Fitting a nanobody to a DUF4258 protein

How can a binder cover hydrophobic side chains while accommodating the charges beside them? This site on a bacterial DUF4258 domain-containing protein poses that problem, with strands that mix isoleucine and leucine with glutamate, lysine and arginine.

Target sequence: MERLFWTKHSEAKMSFYHLSKQRVQRVLHTPKRIEEGIAPNTIAIMQVAGSQKHPYEIWVMLQETKTRRKIISAWRYPGRTKPGQPLPEEILREIREVRI

Starting nanobody: AVQLQASGGGFVQPGGSLRLSCAASGFTFSTALMGWFRQAPGKEREFVSYIYDRLDFTYYADSVKGRFTISRDNSKNTVYLQMNSLRAEDTATYYCAKARSLSTEPSIALIDYWGQGTQVTVSS

The predicted pose of the binder on its target:
């Protein structure tokens, strides 16, 4: 079983977006989509949230090692992204800004 | 270079079982997004299964759910597809794939690299 580690950056992002650790862990357990990250051993995962009238997505950036899982960022994206289409620049910026 | 080499296909009677293997090289396997697709003659390639085991994520096409099981062995850089209760409609070339993205709305547009494929023929 991997242990979760929370970077200072992820904690700051979660505070800004009002995301609890429990909410982020739900994304890890039931992701709708998993995207390759840019930095080595990173992935972005997403879960749909909100309502049909007020849709948003919760995104989490992870770095995986054999024994550890770091939560390196998390945010809310207003709206819905579609698989197979280019990600919105806002999301790509978050993925690119990850520091290893 | 990325290589995906599928094997384990063959001829089998309806109700039988086969286990496909996909040996991978040329990329970091342990964090790779992997799946299986299949293509019958004259048809478009269709989704079978995805795996990212580090999140306990597996996903299956409805047509194979309950009969097929995807797994991986990171020590061997290999993905497996255990196919049970095979039917004539499972006859196809099976392709291992490395994806850029895994989604519960699968698409071939999400696949970066395809293997050579292995033939599975189910006939009475």
């Amino acid at each position: 079983m991997e242990r979760l580690f929370w970077t200072k950056h992820s904690e700051a992002k979660m505070s800004f977006y009002h995301l609890s650790k429990q909410r982020v862990q739900r994304v890890l357990h039931t992701p709708k989509r998993i995207e390759e990250g840019i930095a080595p051993n990173t992935i972005a995962i997403m879960q749909v949230a909100g309502s049909q009238k007020h849709p948003y997505e919760i995104w989490v950036m992870l770095q995986e090692t054999k024994t550890r899982r770091k939560i390196i960022s998390a945010w809310r994206y207003p709206g819905r992204t579609k698989p197979g289409q280019p990600l919105p620049e806002e999301i790509l910026r978050e993925i690119r800004e990850v520091r290893i | 270079a990325v290589q995906l080499q599928a094997s384990g296909g063959g001829f089998v009677q309806p109700g039988g079982s086969l286990r496909l293997s996909c040996a991978a090289s040329g990329f970091t396997f342990s964090t790779a997004l992997m799946g299986w697709f299949r293509q019958a003659p004259g048809k478009e390639r269709e989704f079978v299964s995805y795996i990212y085991d580090r999140l306990d994520f597996t996903y299956y096409a409805d047509s194979v759910k309950g009969r097929f099981t995807i797994s991986r062995d990171n020590s061997k850089n290999t993905v497996y597809l255990q196919m049970n209760s095979l039917r004539a409609e499972d006859t196809a070339t099976y392709y291992c794939a490395k994806a850029r993205s895994l989604s519960t709305e699968p698409s071939i547009a999400l696949i970066d690299y395809w293997g050579q494929g292995t033939q599975v023929t189910v006939s009475s």

Numbering runs sequentially along each chain, without an antibody scheme. All structures were predicted and all outcomes came from comparing the modelled interfaces, so nothing was measured. Each mutant was built on and compared with the reference, the best design so far.

The first mutant combined p.Leu33Met, p.Arg54Asn and p.Thr104Trp. In CDR1, Leu33 lay against target Ile34, Glu35 and Glu36. CDR2's Arg54 formed salt bridges with target Glu2 and Glu64, and CDR3's Thr104 hydrogen-bonded to target Lys32. The mutant scored far below the reference and could not be placed reliably. Removing arginine's charge may have contributed, but no change was isolated.

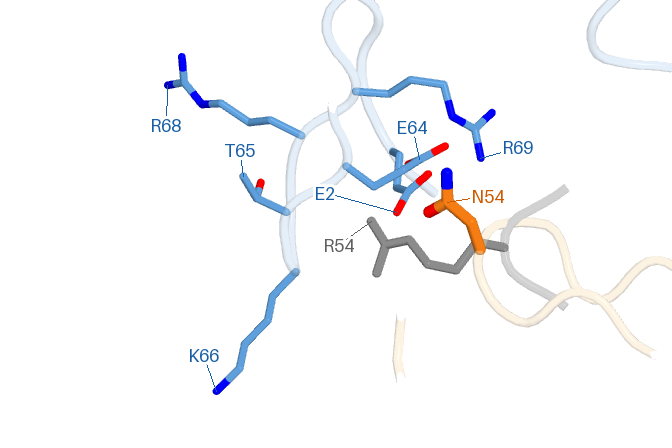
The p.Arg54Asn change is overlaid on the reference pose near target Glu2 and Glu64, with the old side chain gray, the new orange and the target blue. Each close-up shows one of several predicted models, with close polar atoms joined by dashes; a bond that most other predictions lack is treated as absent in the text.

Next came p.Leu33Ile with p.Tyr52Leu, replacing a CDR2 ring that covered target Ile34 and Ile43. The pair was predicted to be deleterious. Binder Ile33 only grazed the target, Leu52 reached target Ile34 alone, and Arg54 lost several polar contacts, suggesting a poorer fit.

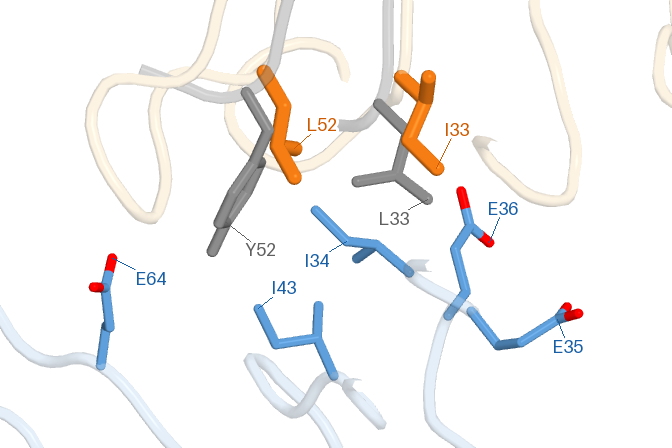
The changes p.Tyr52Leu and p.Leu33Ile appear beside target Ile34 and Ile43.

In CDR3, p.Leu102Phe and p.Glu105Asp altered residues that respectively paired with the backbone of target Ile34 and formed a salt bridge with target Lys32. This mutant ranked lower. Phenylalanine kept the pairing and added packing, but aspartate lost the bridge, probably through its shorter reach, and binder Leu33 lost contacts.

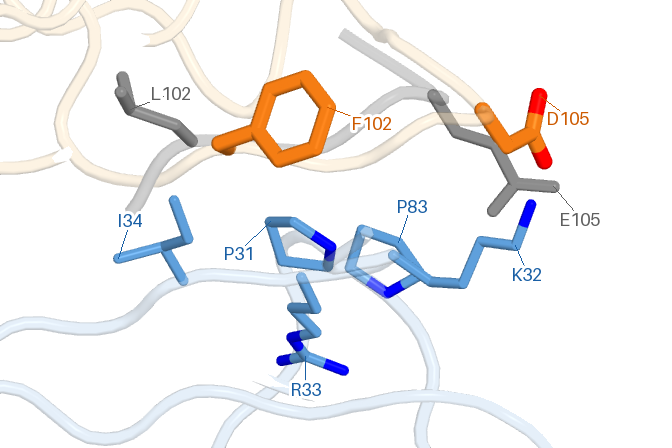
Target Lys32, Ile34 and Pro83 are drawn with p.Leu102Phe and p.Glu105Asp.

Further along CDR3, p.Leu110Asp and p.Asp112Asn replaced a leucine resting on target Pro83 and Gly84 and an aspartate near target Glu36. The pair was computed to be favorable and entered the reference. Binder Asp110 hydrogen-bonded to the backbone of target Gly84, while uncharged Asn112 plausibly relieved repulsion between acids. Either could have helped.

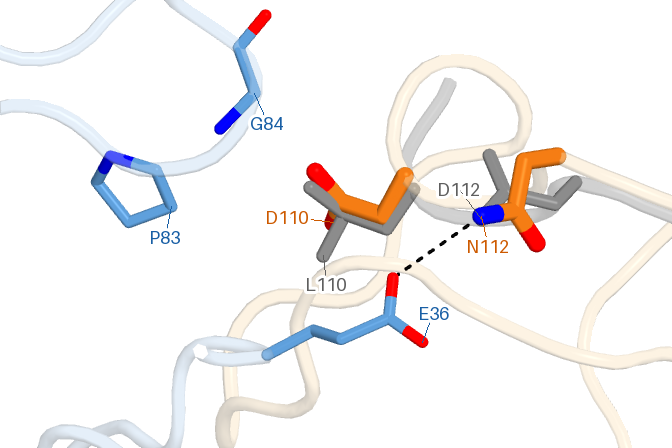
The changes p.Leu110Asp and p.Asp112Asn appear with target Glu36, Pro83 and Gly84.

On its own, p.Thr104Gln replaced the threonine hydrogen-bonded to target Lys32. The mutant scored above the reference and succeeded it. Glutamine made no steady contact with the target, so the contacts left this gain unexplained.

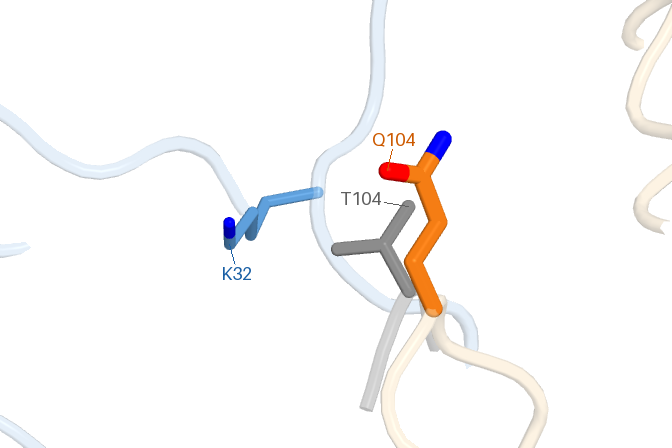
Target Lys32 is shown with p.Thr104Gln.

The changes p.Tyr52Leu and p.Leu102Phe were then combined. The tyrosine touched target Ile34, Ile43 and now Glu64, while the leucine paired with the target backbone. The result was expected to be a weaker binder. Position 52 kept only target Ile34, and although phenylalanine added packing, binder Leu33 lost its own. Contacts gained locally seemed to cost others elsewhere.

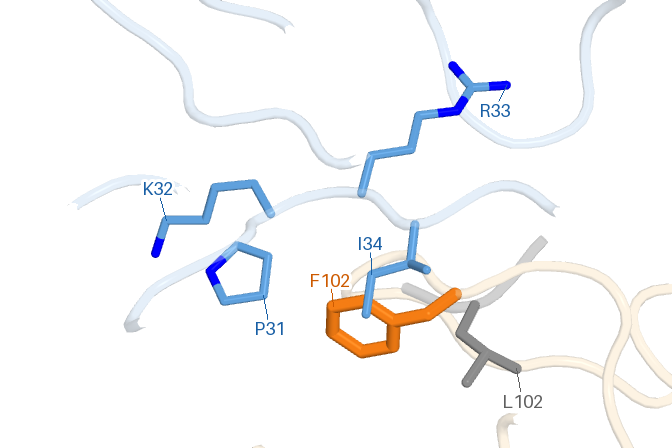
The p.Leu102Phe change appears beside target Lys32, Arg33 and Ile34.

Another mutant joined p.Leu33Met, at the leucine lying along the target strand, with p.Ile108Thr, at a CDR3 residue lacking steady target contact. It ranked lower. Threonine also found no partner, and methionine lost target Glu35, perhaps fitting less closely than leucine.

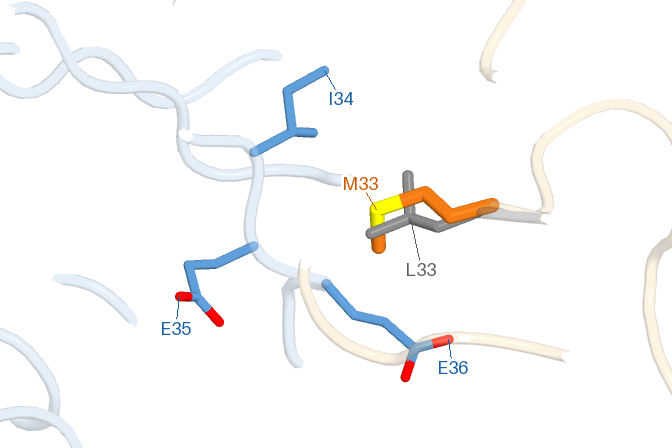
Target Ile34, Glu35 and Glu36 are drawn with p.Leu33Met.

With p.Asp110Ser, serine replaced an aspartate that by now only brushed target Gly84. The change was predicted to be neutral and was not kept. Serine made similarly faint contact, suggesting that the negative charge was dispensable.

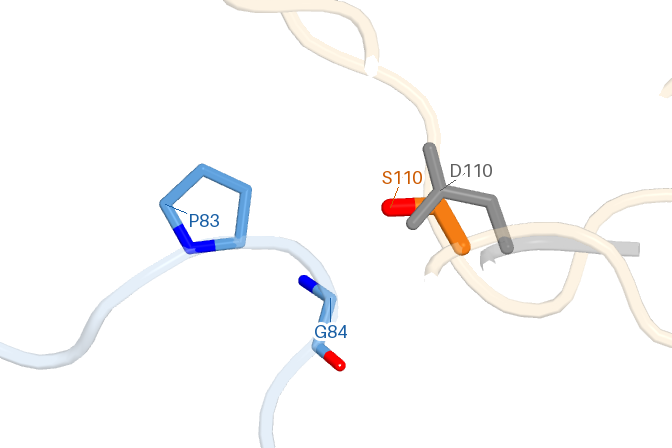
The p.Asp110Ser change is shown near target Pro83 and Gly84.

The pair p.Glu105Asp and p.Asp110Leu altered a glutamate now resting on target Pro83 and that same aspartate. It was computed to be unfavorable. Binder Asp105 scarcely reached the proline, whereas Leu110 regained its packing on that loop. Shortening one acid or removing the other could have been responsible.

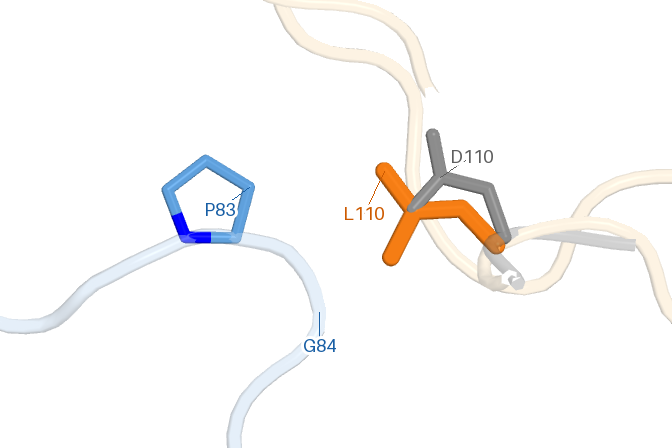
Target Pro83 and Gly84 accompany p.Asp110Leu.

Then p.Leu102Ile, p.Gln104Thr and p.Asp110Ser were made together. The leucine paired with the backbone of target Ile34, the glutamine had no steady partner, and the aspartate skimmed target Gly84. This mutant ranked higher and became the reference. Isoleucine added packing against target Ile34, threonine bonded to target Lys32, including backbone to backbone, and serine bonded to the backbone of target Gly84. Binder Ser101 and Ser103 also gained bonds to the target backbone, suggesting that the combination aligned CDR3 better along the strand.

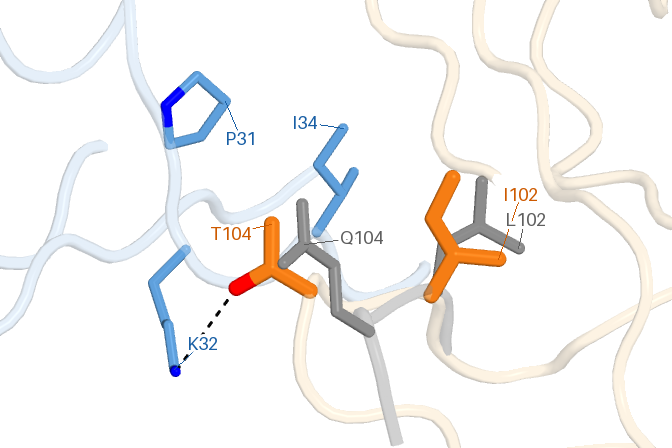
The changes p.Leu102Ile and p.Gln104Thr appear with target Lys32 and Ile34.

The single change p.Leu33Lys put a positive charge where leucine met target Ile34, Glu35 and Glu36. It was predicted to be strongly deleterious, and no reliable pose emerged. Despite the nearby acids, this position apparently needed nonpolar packing.

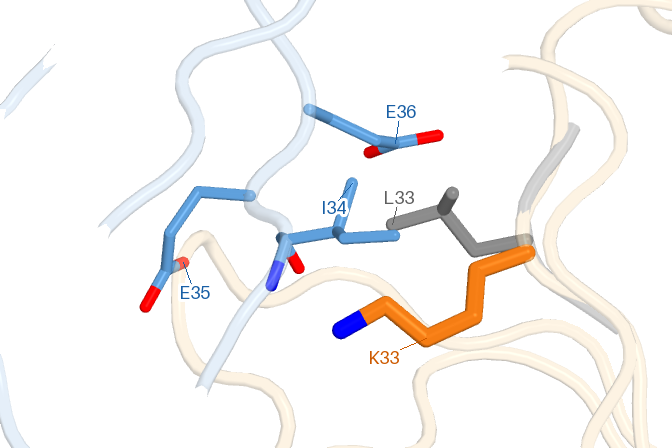
The p.Leu33Lys change is overlaid on the reference pose beside target Ile34, Glu35 and Glu36.

Next, p.Thr104Gly removed the side chain from the threonine bonded to target Lys32. The mutant scored about level with the reference, which was retained. Glycine hardly touched the lysine, implying that those bonds contributed little overall.

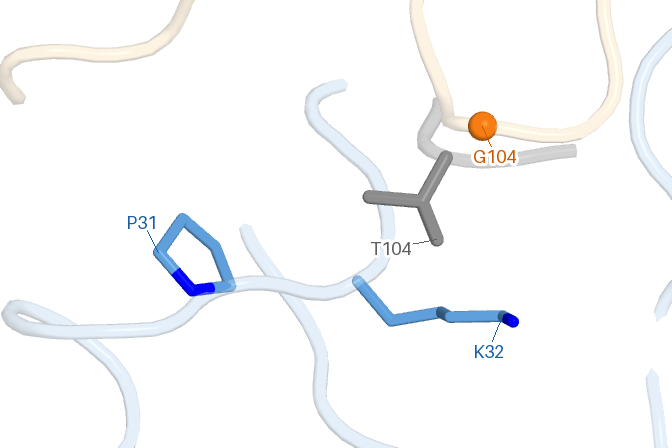
Target Pro31 and Lys32 are shown with p.Thr104Gly.

The changes p.Ile102Leu, p.Ser103Asp and p.Ser110Lys replaced the isoleucine against target Ile34 and the serines bonded to the backbones of target Lys32 and Gly84. The mutant was expected to be a much weaker binder. The isoleucine's packing and both serine bonds disappeared, although aspartate still touched target Arg33 and lysine lay on target Pro83 and Gly84. Together, the losses may have loosened CDR3.

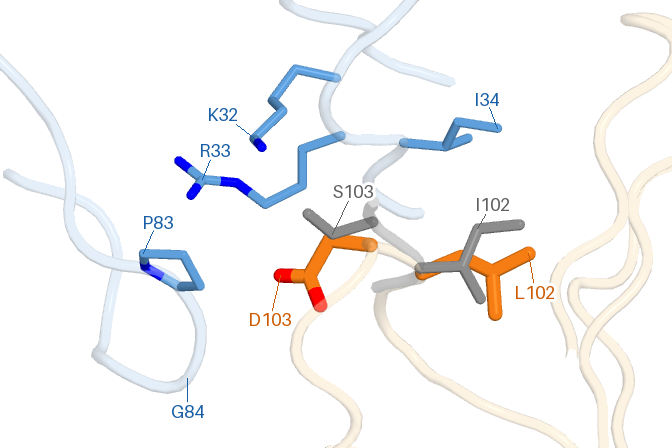
The changes p.Ser103Asp and p.Ile102Leu appear beside target Lys32, Arg33 and Ile34.

With p.Leu33Val, the side chain spanning target Ile34 to Glu36 became one carbon smaller. This mutant ranked far lower. Valine made only glancing contact, and binder Ser101 lost its hydrogen bonds to the strand. Hydrophobicity without leucine's reach appeared insufficient.

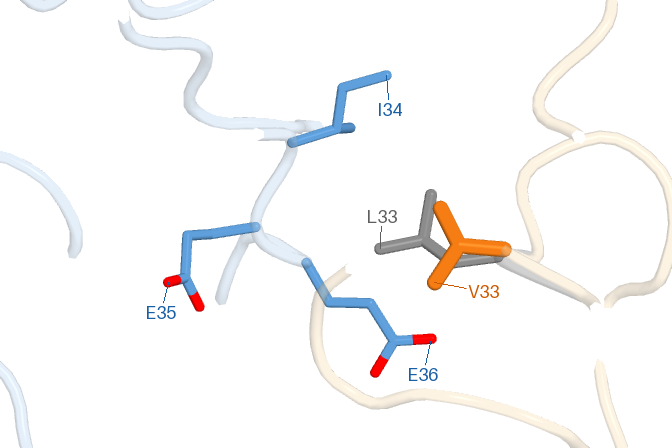
Target Ile34, Glu35 and Glu36 accompany p.Leu33Val.

The change p.Ser103Met replaced a serine that touched target Arg33 and bonded to the backbone of target Lys32. It scored below the reference. Methionine added packing on target Pro83, but the bond vanished, as did those from binder Ser101 and Ser110 to the target backbone. A small hydroxyl group probably suited this spot better.

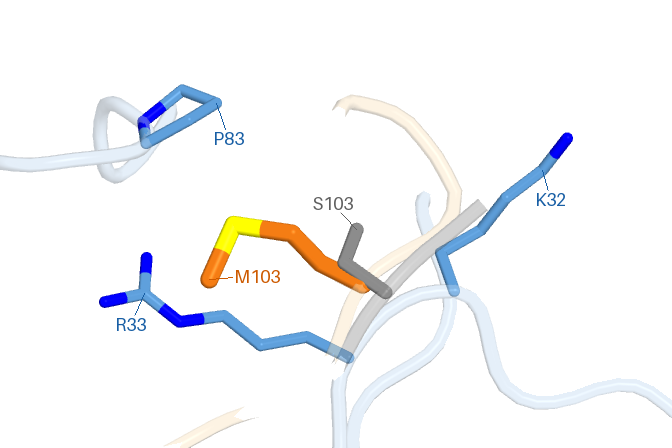
The p.Ser103Met change is drawn with target Lys32, Arg33 and Pro83.

Another mutant carried p.Arg54Ile, p.Phe57Trp and p.Ser101Thr. The arginine bridged target Glu2 and Glu64, the CDR2 phenylalanine covered target Pro31 and Ile34, and the serine bonded to target Ile34 and Glu35. The set was computed to be unfavorable. Tryptophan gained a bond to the backbone of target Pro31, and threonine traded a bond for packing, but the loss of both salt bridges may have outweighed any gains.

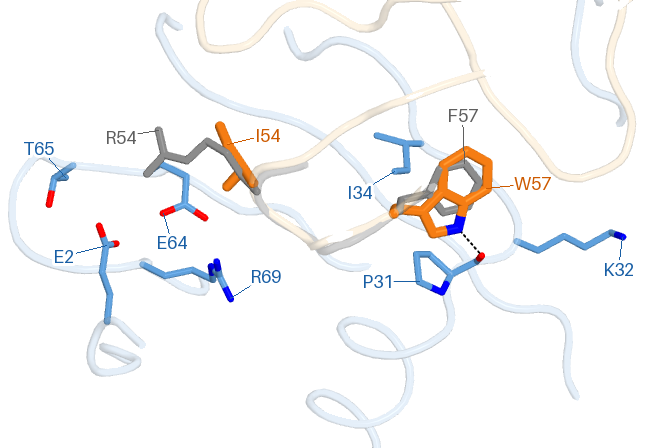
The changes p.Arg54Ile and p.Phe57Trp appear with target Glu2, Pro31, Ile34 and Glu64.

The combination p.Leu33Asn, p.Phe57Val and p.Ala109His altered two side chains touching target Ile34 and a CDR3 alanine against target Gly84. It scored far below the reference, with no dependable pose. Lost hydrophobic cover or crowding by histidine were possible causes.

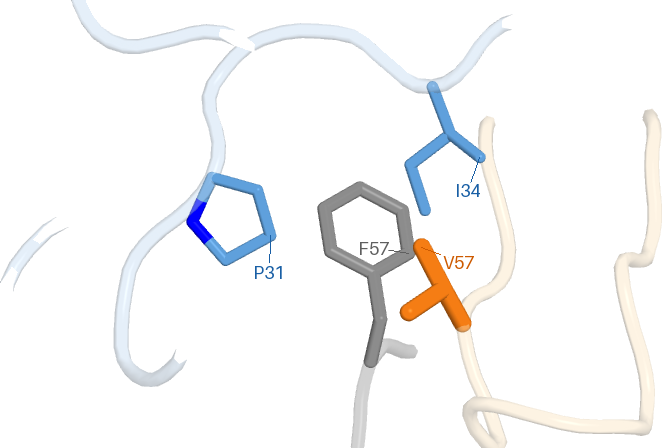
Target Pro31 and Ile34 are shown with p.Phe57Val.

The best design was the tenth mutant, which ranked far higher than the start. It carried p.Leu102Ile, p.Leu110Ser and p.Asp112Asn, with threonine restored at position 104.

Final nanobody: AVQLQASGGGFVQPGGSLRLSCAASGFTFSTALMGWFRQAPGKEREFVSYIYDRLDFTYYADSVKGRFTISRDNSKNTVYLQMNSLRAEDTATYYCAKARSISTEPSIASINYWGQGTQVTVSS

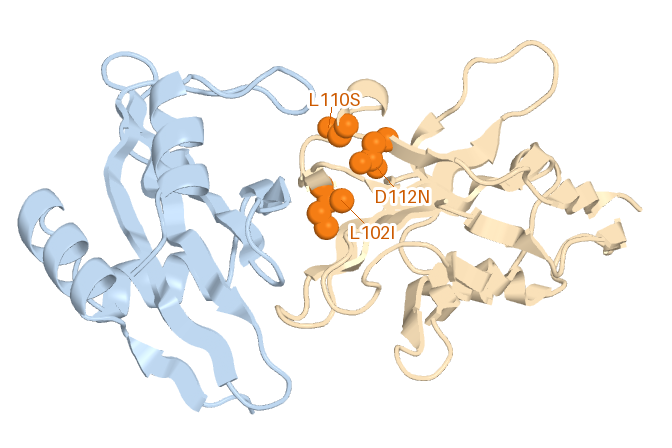
The whole final complex shows the target in pale blue, the binder in pale orange and the side chains that differ from the start as orange spheres.

For this target, the predictions favored hydrophobic cover around its Ile34, supplied by binder Leu33, Tyr52, Leu55, Phe57 and Ile102. The evidence was clearest for leucine at 33, where lysine or valine alone ranked far lower. Around that patch, the favored design kept binder Arg54 and Lys98 opposite target glutamates and an uncharged residue at 112, although none was tested alone.

In CDR3, the predictions favored backbone pairing with the target strand and small hydrogen-bonding side chains at 101, 103 and 110, while 104 tolerated variety. They argued against shortening or charging binder position 33 and against bulk at 103. Less certainly, since these changes came in combinations, they disfavored losing the ring at 52 or the positive charge at 54, and placing phenylalanine at 102 or aspartate at 105.